Sequence changes in an antibody Fv against a bacterial response regulatory domain

The target was a response regulatory domain-containing protein from Phyllobacteriaceae.

Target sequence: MTSRPAAKILVVEDEPLIRMDLVSSLEDMGFPVLAAANADEAVAILESDPAIMTVITDVDMPGTMDGLALTFVVRNRWPPCHLIVVSGHRRPNASDMAEGSRFIRKPLTTYDLHRTLAELDVGT

Starting antibody Fv, heavy and light variable domains: VH: QVQLVQSGAEVQKPGASVKVSCKASGYTFTNYIINWVRQATGQGLEWMGWMNPNNGYTGYAQKFQGRVTLTRNTSISTAYMELTSLRSEDTAVYYCATLIDEDVSLSSVKLYWGQGTLVTVSS VL: DIQLTQSPSSLSASVGDSVTITCRASQGISRYLAWYQQRPGKVPEVLIYAASYLLSGVPSRFSGSGSGTDFTLTISSLQPEDVATYYCQKVGGDSQTFGQGTRLEIK

Every structure and every binding outcome described here was computed; none was measured in a laboratory. Residues are numbered sequentially along each chain.

The first candidate carried two replacements, heavy S105→I in CDR-H3 and light Y32→F in CDR-L1. Its predicted binding was far weaker than that of the starting design, which was kept. Light Y32 had hydrogen-bonded to target T71 and packed against T71, F72, R75 and A98, while heavy S105 had made only slight contact with A69. The model gave no reliable placement for the new pair, so the contacts cannot explain the drop.

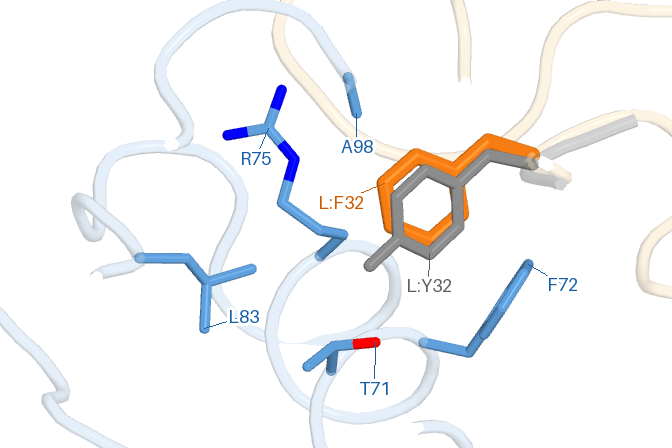
Light Y32→F, with the old side chain in gray, the new one in orange and target residues including T71, F72, R75 and A98 in blue. Each close-up shows one of several predicted models, with close polar atoms joined by dashes; the text goes by what most predictions agree on, which may be fewer bonds.

The next candidate combined heavy L106→F in CDR-H3 with light Y32→L. Predicted affinity was lower, and the starting design stayed in place. Heavy F106 still packed on target A69 and F72 but no longer on M65 or L68. Light L32 kept F72, R75 and A98 but lost the hydrogen bond to T71, as expected of a side chain with no polar group. The two effects cannot be separated.

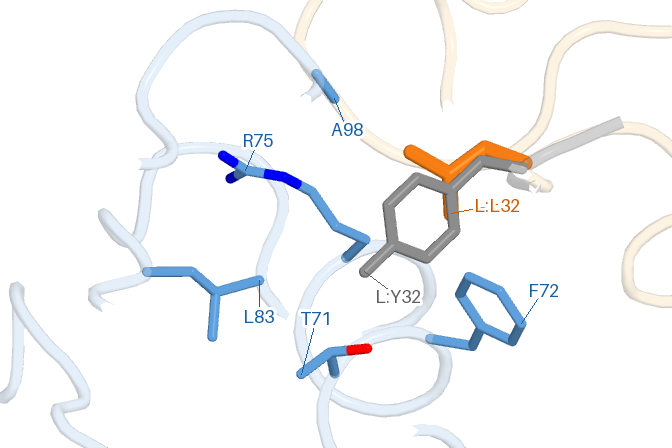
Light Y32→L, shown with target residues including T71, F72, R75 and A98.

Heavy I33→T in CDR-H1 and heavy S107→D in CDR-H3 were then tried together. The pair was predicted to boost binding, and both replacements were carried forward. Heavy I33 had packed on target R77 and P79; T33 kept P79 and used its side chain to hydrogen-bond to the backbone of R77. Threonine's hydroxyl probably helped here, since isoleucine has no such group. Position 107 had no steady target contact before or after, so its share is unknown.

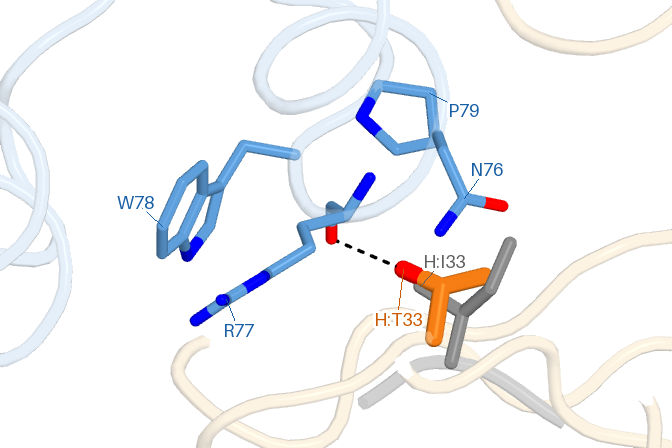
Heavy I33→T, shown with target residues N76, R77, W78 and P79.

A single replacement followed, light Y32→E. Predicted binding was stronger, and E32 joined the best design so far. The glutamate gave up the contacts with target T71 but still packed on F72, R75 and A98, and it formed a salt bridge with R75. Opposite charges meeting at this spot are the likely reason for the gain, which belongs to this replacement alone.

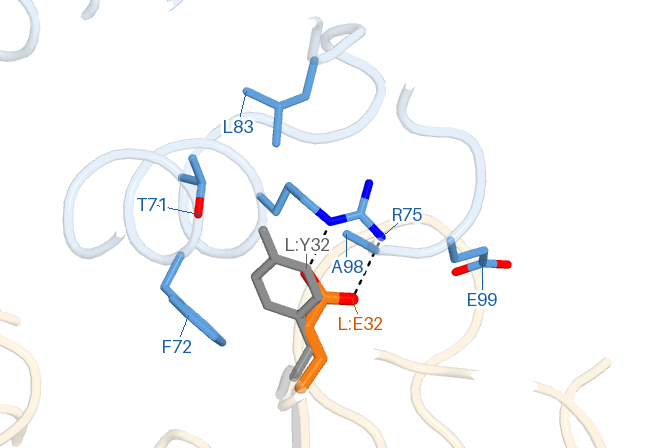
Light Y32→E, shown with target residues including F72, R75, A98 and E99.

The following candidate paired heavy W50→I in CDR-H2 with light S30→M in CDR-L1. Predicted affinity was essentially unchanged, and the best design so far was retained. Heavy W50 had packed on target P79 and P80, whereas I50 made only faint contact with N76 and P79. Light M30 kept its packing on M97 but lost hydrogen bonds to S95 and D96. Small gains elsewhere, including heavy Y57 against P79, may have offset these losses.

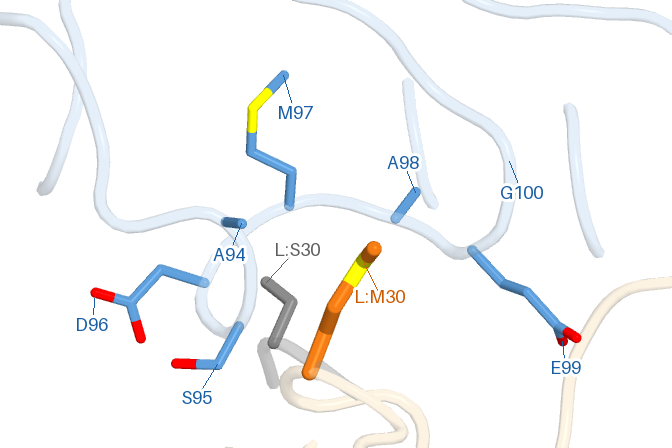
Light S30→M, shown with target residues including S95, D96, M97 and A98.

Heavy T33→I, which restored the original residue, was next combined with heavy N52→D in CDR-H2. This candidate was predicted to diminish binding severely and was dropped. The antibody settled in a different pose, where I33 and D52 both lay against target R105 and D52 formed a salt bridge with it. The side-chain hydrogen bonds from T33 to the backbone of R77 and from N52 to the backbone of P79 were gone. The new aspartate may have been drawn to the arginine's opposite charge, but the contacts do not show which replacement moved the antibody.

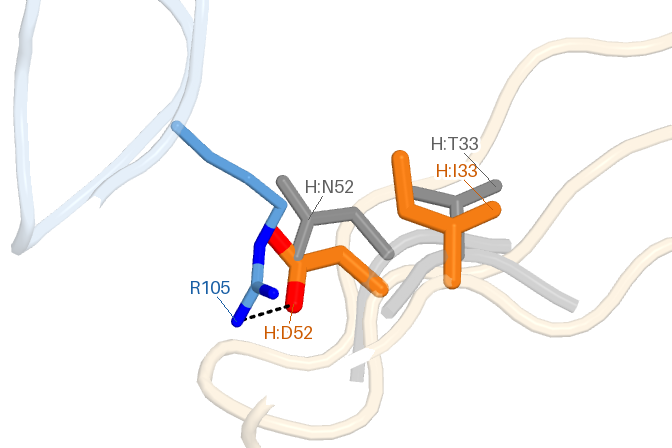
Heavy T33→I and N52→D near target residue R105, with the old binder laid onto the new pose.

Heavy Y57→F in CDR-H2 came with light I29→Y in CDR-L1. Predicted binding was weaker, so neither was kept. Heavy F57 packed on target M53 and P80 just as the tyrosine had. Light Y29 lost a backbone-to-backbone hydrogen bond with S95, as did neighboring light S30, although light R31 gained one. Heavy V104 also shifted, from A69 and L70 toward M65. These changes are too scattered to identify a cause.

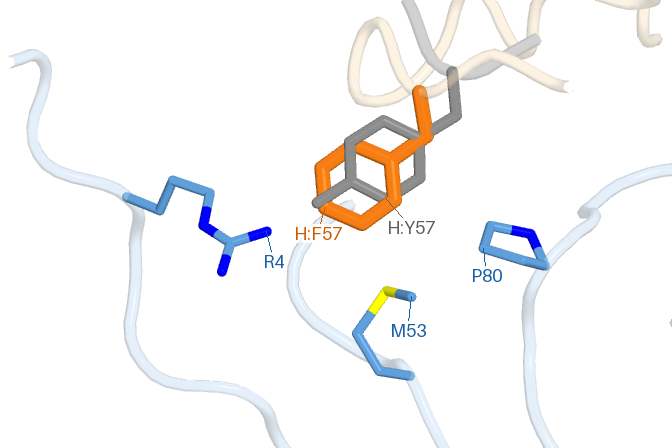
Heavy Y57→F, shown with target residues R4, M53 and P80.

Heavy L99→H in CDR-H3 was tested alone. Its predicted affinity was far lower, and L99 stayed. The leucine's recorded contact was a hydrogen bond from its own backbone to target N76. With histidine, the model offered no trustworthy arrangement to compare, so the loss is clear but its mechanism is not.

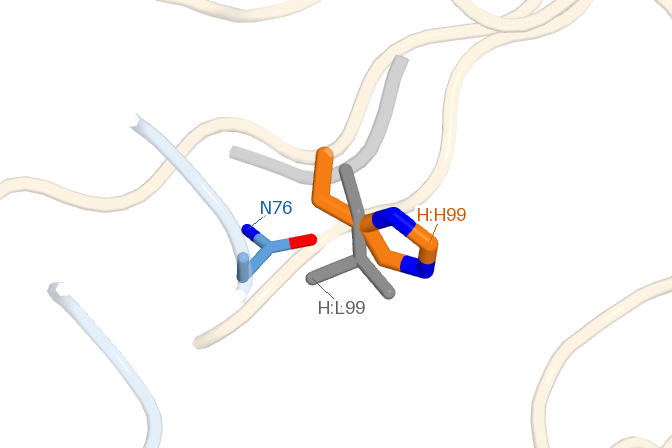
Heavy L99→H near target residue N76, with the variant laid onto the earlier design's pose.

The same position received a glutamate in the next candidate, heavy L99→E, together with light Y49→K in the framework. Predicted binding was again far weaker, and the best design so far was unchanged. Light Y49 had touched target F72 and N76 only lightly. No dependable placement emerged here either. A charged side chain may suit heavy position 99 poorly, but lysine at light 49 could equally be to blame.

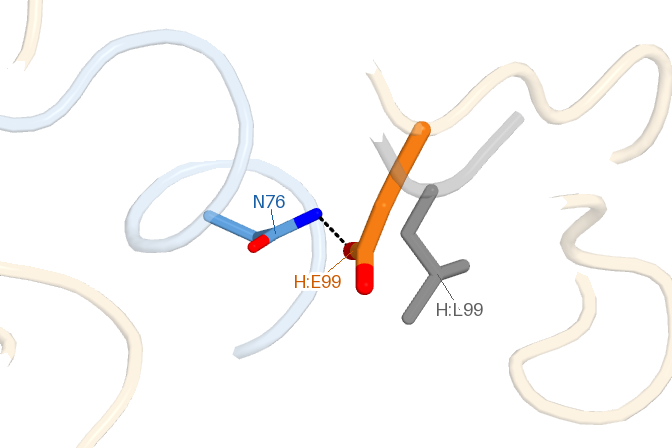
Heavy L99→E, shown with target residue N76.

Two acidic residues were then exchanged for tryptophan: heavy D101→W in CDR-H3 and light E32→W in CDR-L1. The pair was predicted to diminish binding greatly, and both acids were retained. Heavy D101 had formed a salt bridge with target R77, and light E32 one with R75. The tryptophans packed broadly, W101 on V73, N76 and R77 and W32 on T71, F72 and A98. The added surface apparently did not make up for two lost charge pairs.

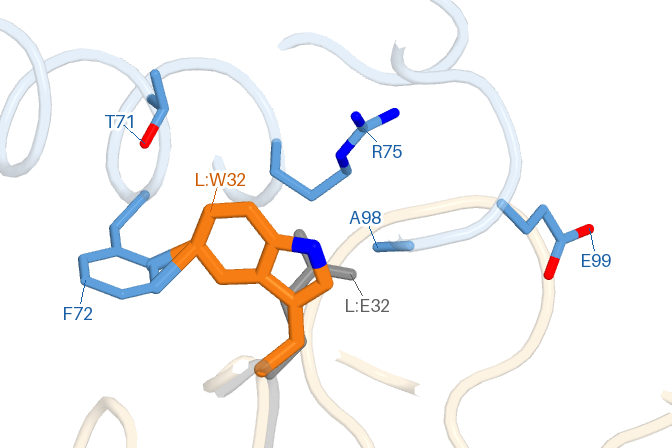
Light E32→W, shown with target residues T71, F72, R75, A98 and E99.

Heavy L99→M was paired with light D94→Y in CDR-L3. Predicted binding was stronger, and both replacements were carried forward. Heavy M99 preserved the backbone hydrogen bond to target N76, and light Y94 preserved its own backbone hydrogen bond to E99. Replacing D94 also removed a negative charge sitting close to the negative E99, which may have helped. The pair was not split, so neither residue can claim the gain.

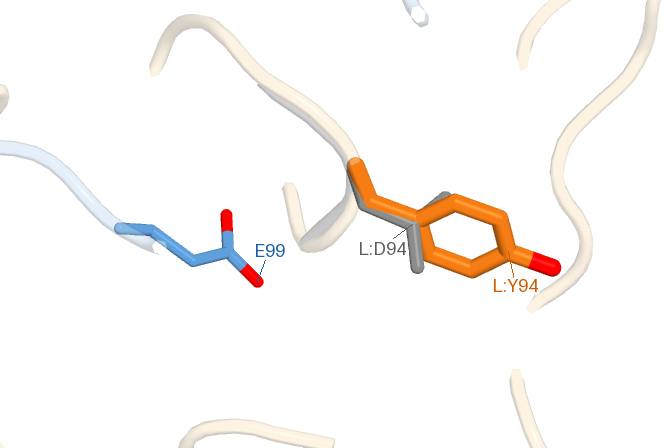
Light D94→Y, shown with target residue E99.

Heavy N54→F in CDR-H2 and heavy D101→L in CDR-H3 formed the following candidate. Its predicted affinity was lower, and it was set aside. Heavy F54 spread over target E47, S48, D49 and P50 but lost the side-chain hydrogen bond to the backbone of L46. Heavy L101 packed on N76 and lost both its backbone hydrogen bond and its salt bridge to R77. Leucine's lack of charge offers a plausible, though not isolated, reason.

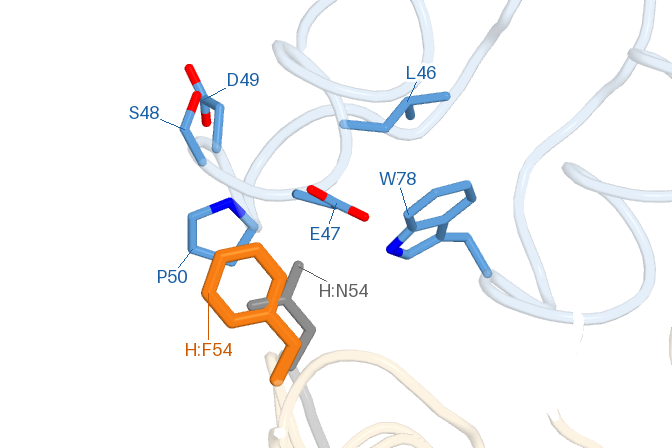
Heavy N54→F, shown with target residues including L46, E47, D49 and P50.

Heavy Y32→P in CDR-H1 was combined with heavy V104→L in CDR-H3. Predicted binding was far weaker, and the best design so far stood. Heavy Y32 had packed on target R77 and hydrogen-bonded to it; P32, which has no hydroxyl, only grazed it. Heavy L104 kept A39 and V43 but exchanged M65 and L70 for D40 and V73. Heavy M99 also lost its backbone hydrogen bond to N76. Which replacement caused the damage is unclear.

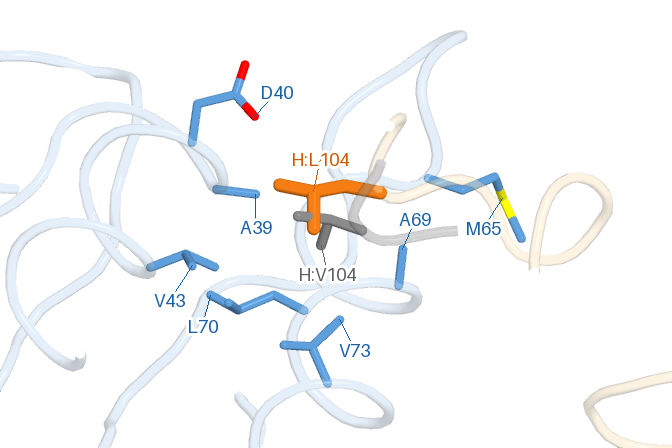
Heavy V104→L, shown with target residues including A39, D40, V43, M65 and L70.

Neighboring CDR-L1 positions changed next, with light R31→K and light E32→N. The pair was predicted to diminish binding greatly, and neither was kept. Light K31 still packed on target F72 and added a salt bridge with D96. Light N32, however, lost F72, R75 and A98 and packed on E99 instead. Asparagine is uncharged and cannot replace glutamate's salt bridge with R75, which probably contributed.

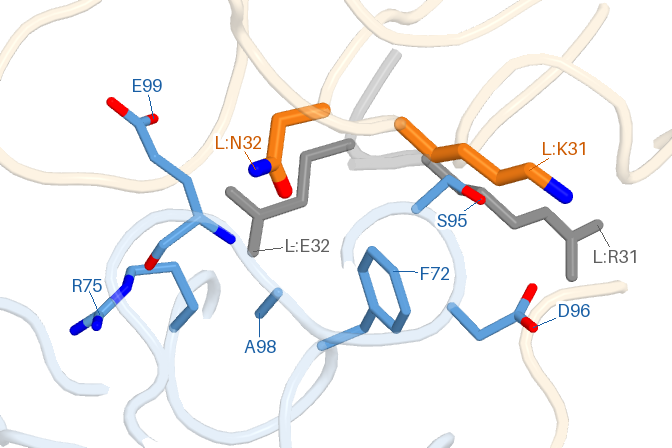
Light R31→K and E32→N, shown with target residues including F72, R75, D96 and E99.

Light Y49→N was joined by light G92→R in CDR-L3. Predicted affinity was far lower, and both original residues remained. Light Y49 had packed on target F72, while N49 reached nothing steadily. Light R92 packed on F72, R75 and N76 and hydrogen-bonded to the backbone of F72. More contact therefore did not bring a better result, perhaps because R92 placed a positive charge beside the positive R75.

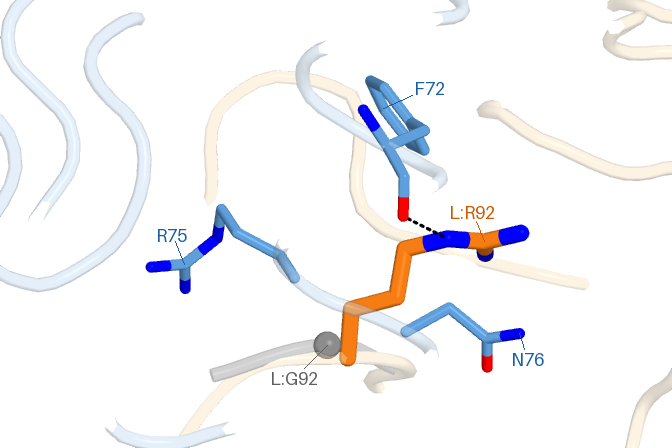
Light G92→R, shown with target residues F72, R75 and N76.

Heavy Y32→Q was paired with light S30→G. Predicted binding was about the same, and the best design so far was retained. Heavy Q32 still packed on target R77 but lost the hydrogen bond to it. Light G30 gave up its side-chain hydrogen bond to the backbone of D96 while making backbone-to-backbone hydrogen bonds with S95 and M97. The backbone contacts may have softened the loss.

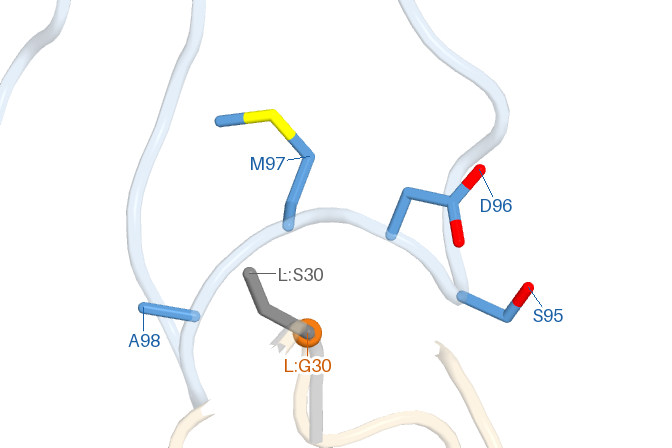
Light S30→G, shown with target residues S95, D96, M97 and A98.

Heavy N54→D was combined with heavy D101→V. Predicted binding was far weaker, and the candidate was rejected. Heavy D54 kept its packing on target P50 but lost the hydrogen bond to the backbone of L46. Heavy V101 packed on V73, N76 and R77 and kept its backbone hydrogen bond to R77, yet the salt bridge was gone. Valine's missing charge is a likely factor, though the change at 54 may have added to it.

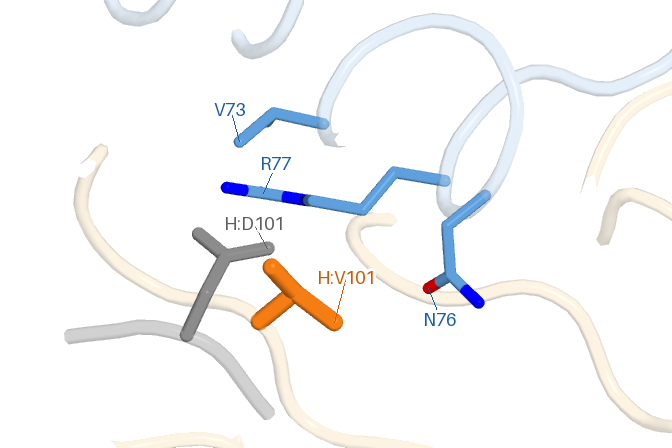
Heavy D101→V, shown with target residues V73, N76 and R77.

The overall best was therefore the design carrying heavy I33→T, L99→M and S107→D with light Y32→E and D94→Y. Its predicted binding was far stronger than that of the starting design.

Best design, heavy and light variable domains: VH: QVQLVQSGAEVQKPGASVKVSCKASGYTFTNYTINWVRQATGQGLEWMGWMNPNNGYTGYAQKFQGRVTLTRNTSISTAYMELTSLRSEDTAVYYCATMIDEDVSLDSVKLYWGQGTLVTVSS VL: DIQLTQSPSSLSASVGDSVTITCRASQGISRELAWYQQRPGKVPEVLIYAASYLLSGVPSRFSGSGSGTDFTLTISSLQPEDVATYYCQKVGGYSQTFGQGTRLEIK

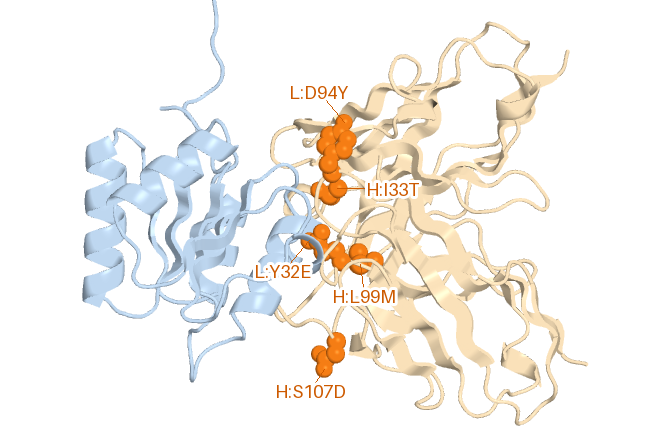
The whole final complex, with the target in pale blue, the binder in pale orange and the side chains that differ from the start as orange spheres.

Taken together, the predictions favor a binder that answers the target's arginines with acids. Light position 32 is the best supported case: glutamate facing R75 improved the outcome on its own, while phenylalanine, leucine, tryptophan and asparagine all appeared in weaker candidates, each alongside another replacement. Heavy position 101 favors aspartate facing R77; tryptophan, leucine and valine all lost that salt bridge in weaker candidates, again never alone. Near E99, the predictions lean toward an uncharged residue at light 94, although tyrosine there was tested only together with heavy M99.

Heavy position 99 favors a nonpolar side chain, leucine or methionine. Histidine failed there by itself, and glutamate failed in a pair. Heavy 33 leans toward threonine, which can pack on P79 and hydrogen-bond to the backbone of R77. Heavy V104 and L106 cover the nonpolar patch formed by A39, V43, M65, A69, L70 and F72, and the larger or reshaped side chains tried there brought no gain. Light Y49 against F72 and the small light G92 are also best left alone, on paired evidence. Heavy 50 and light 30 look more tolerant, as does heavy 32 toward glutamine but perhaps not proline. What to avoid is trading a charge pair for bulk, placing a positive charge beside R75, or counting added contact as added affinity.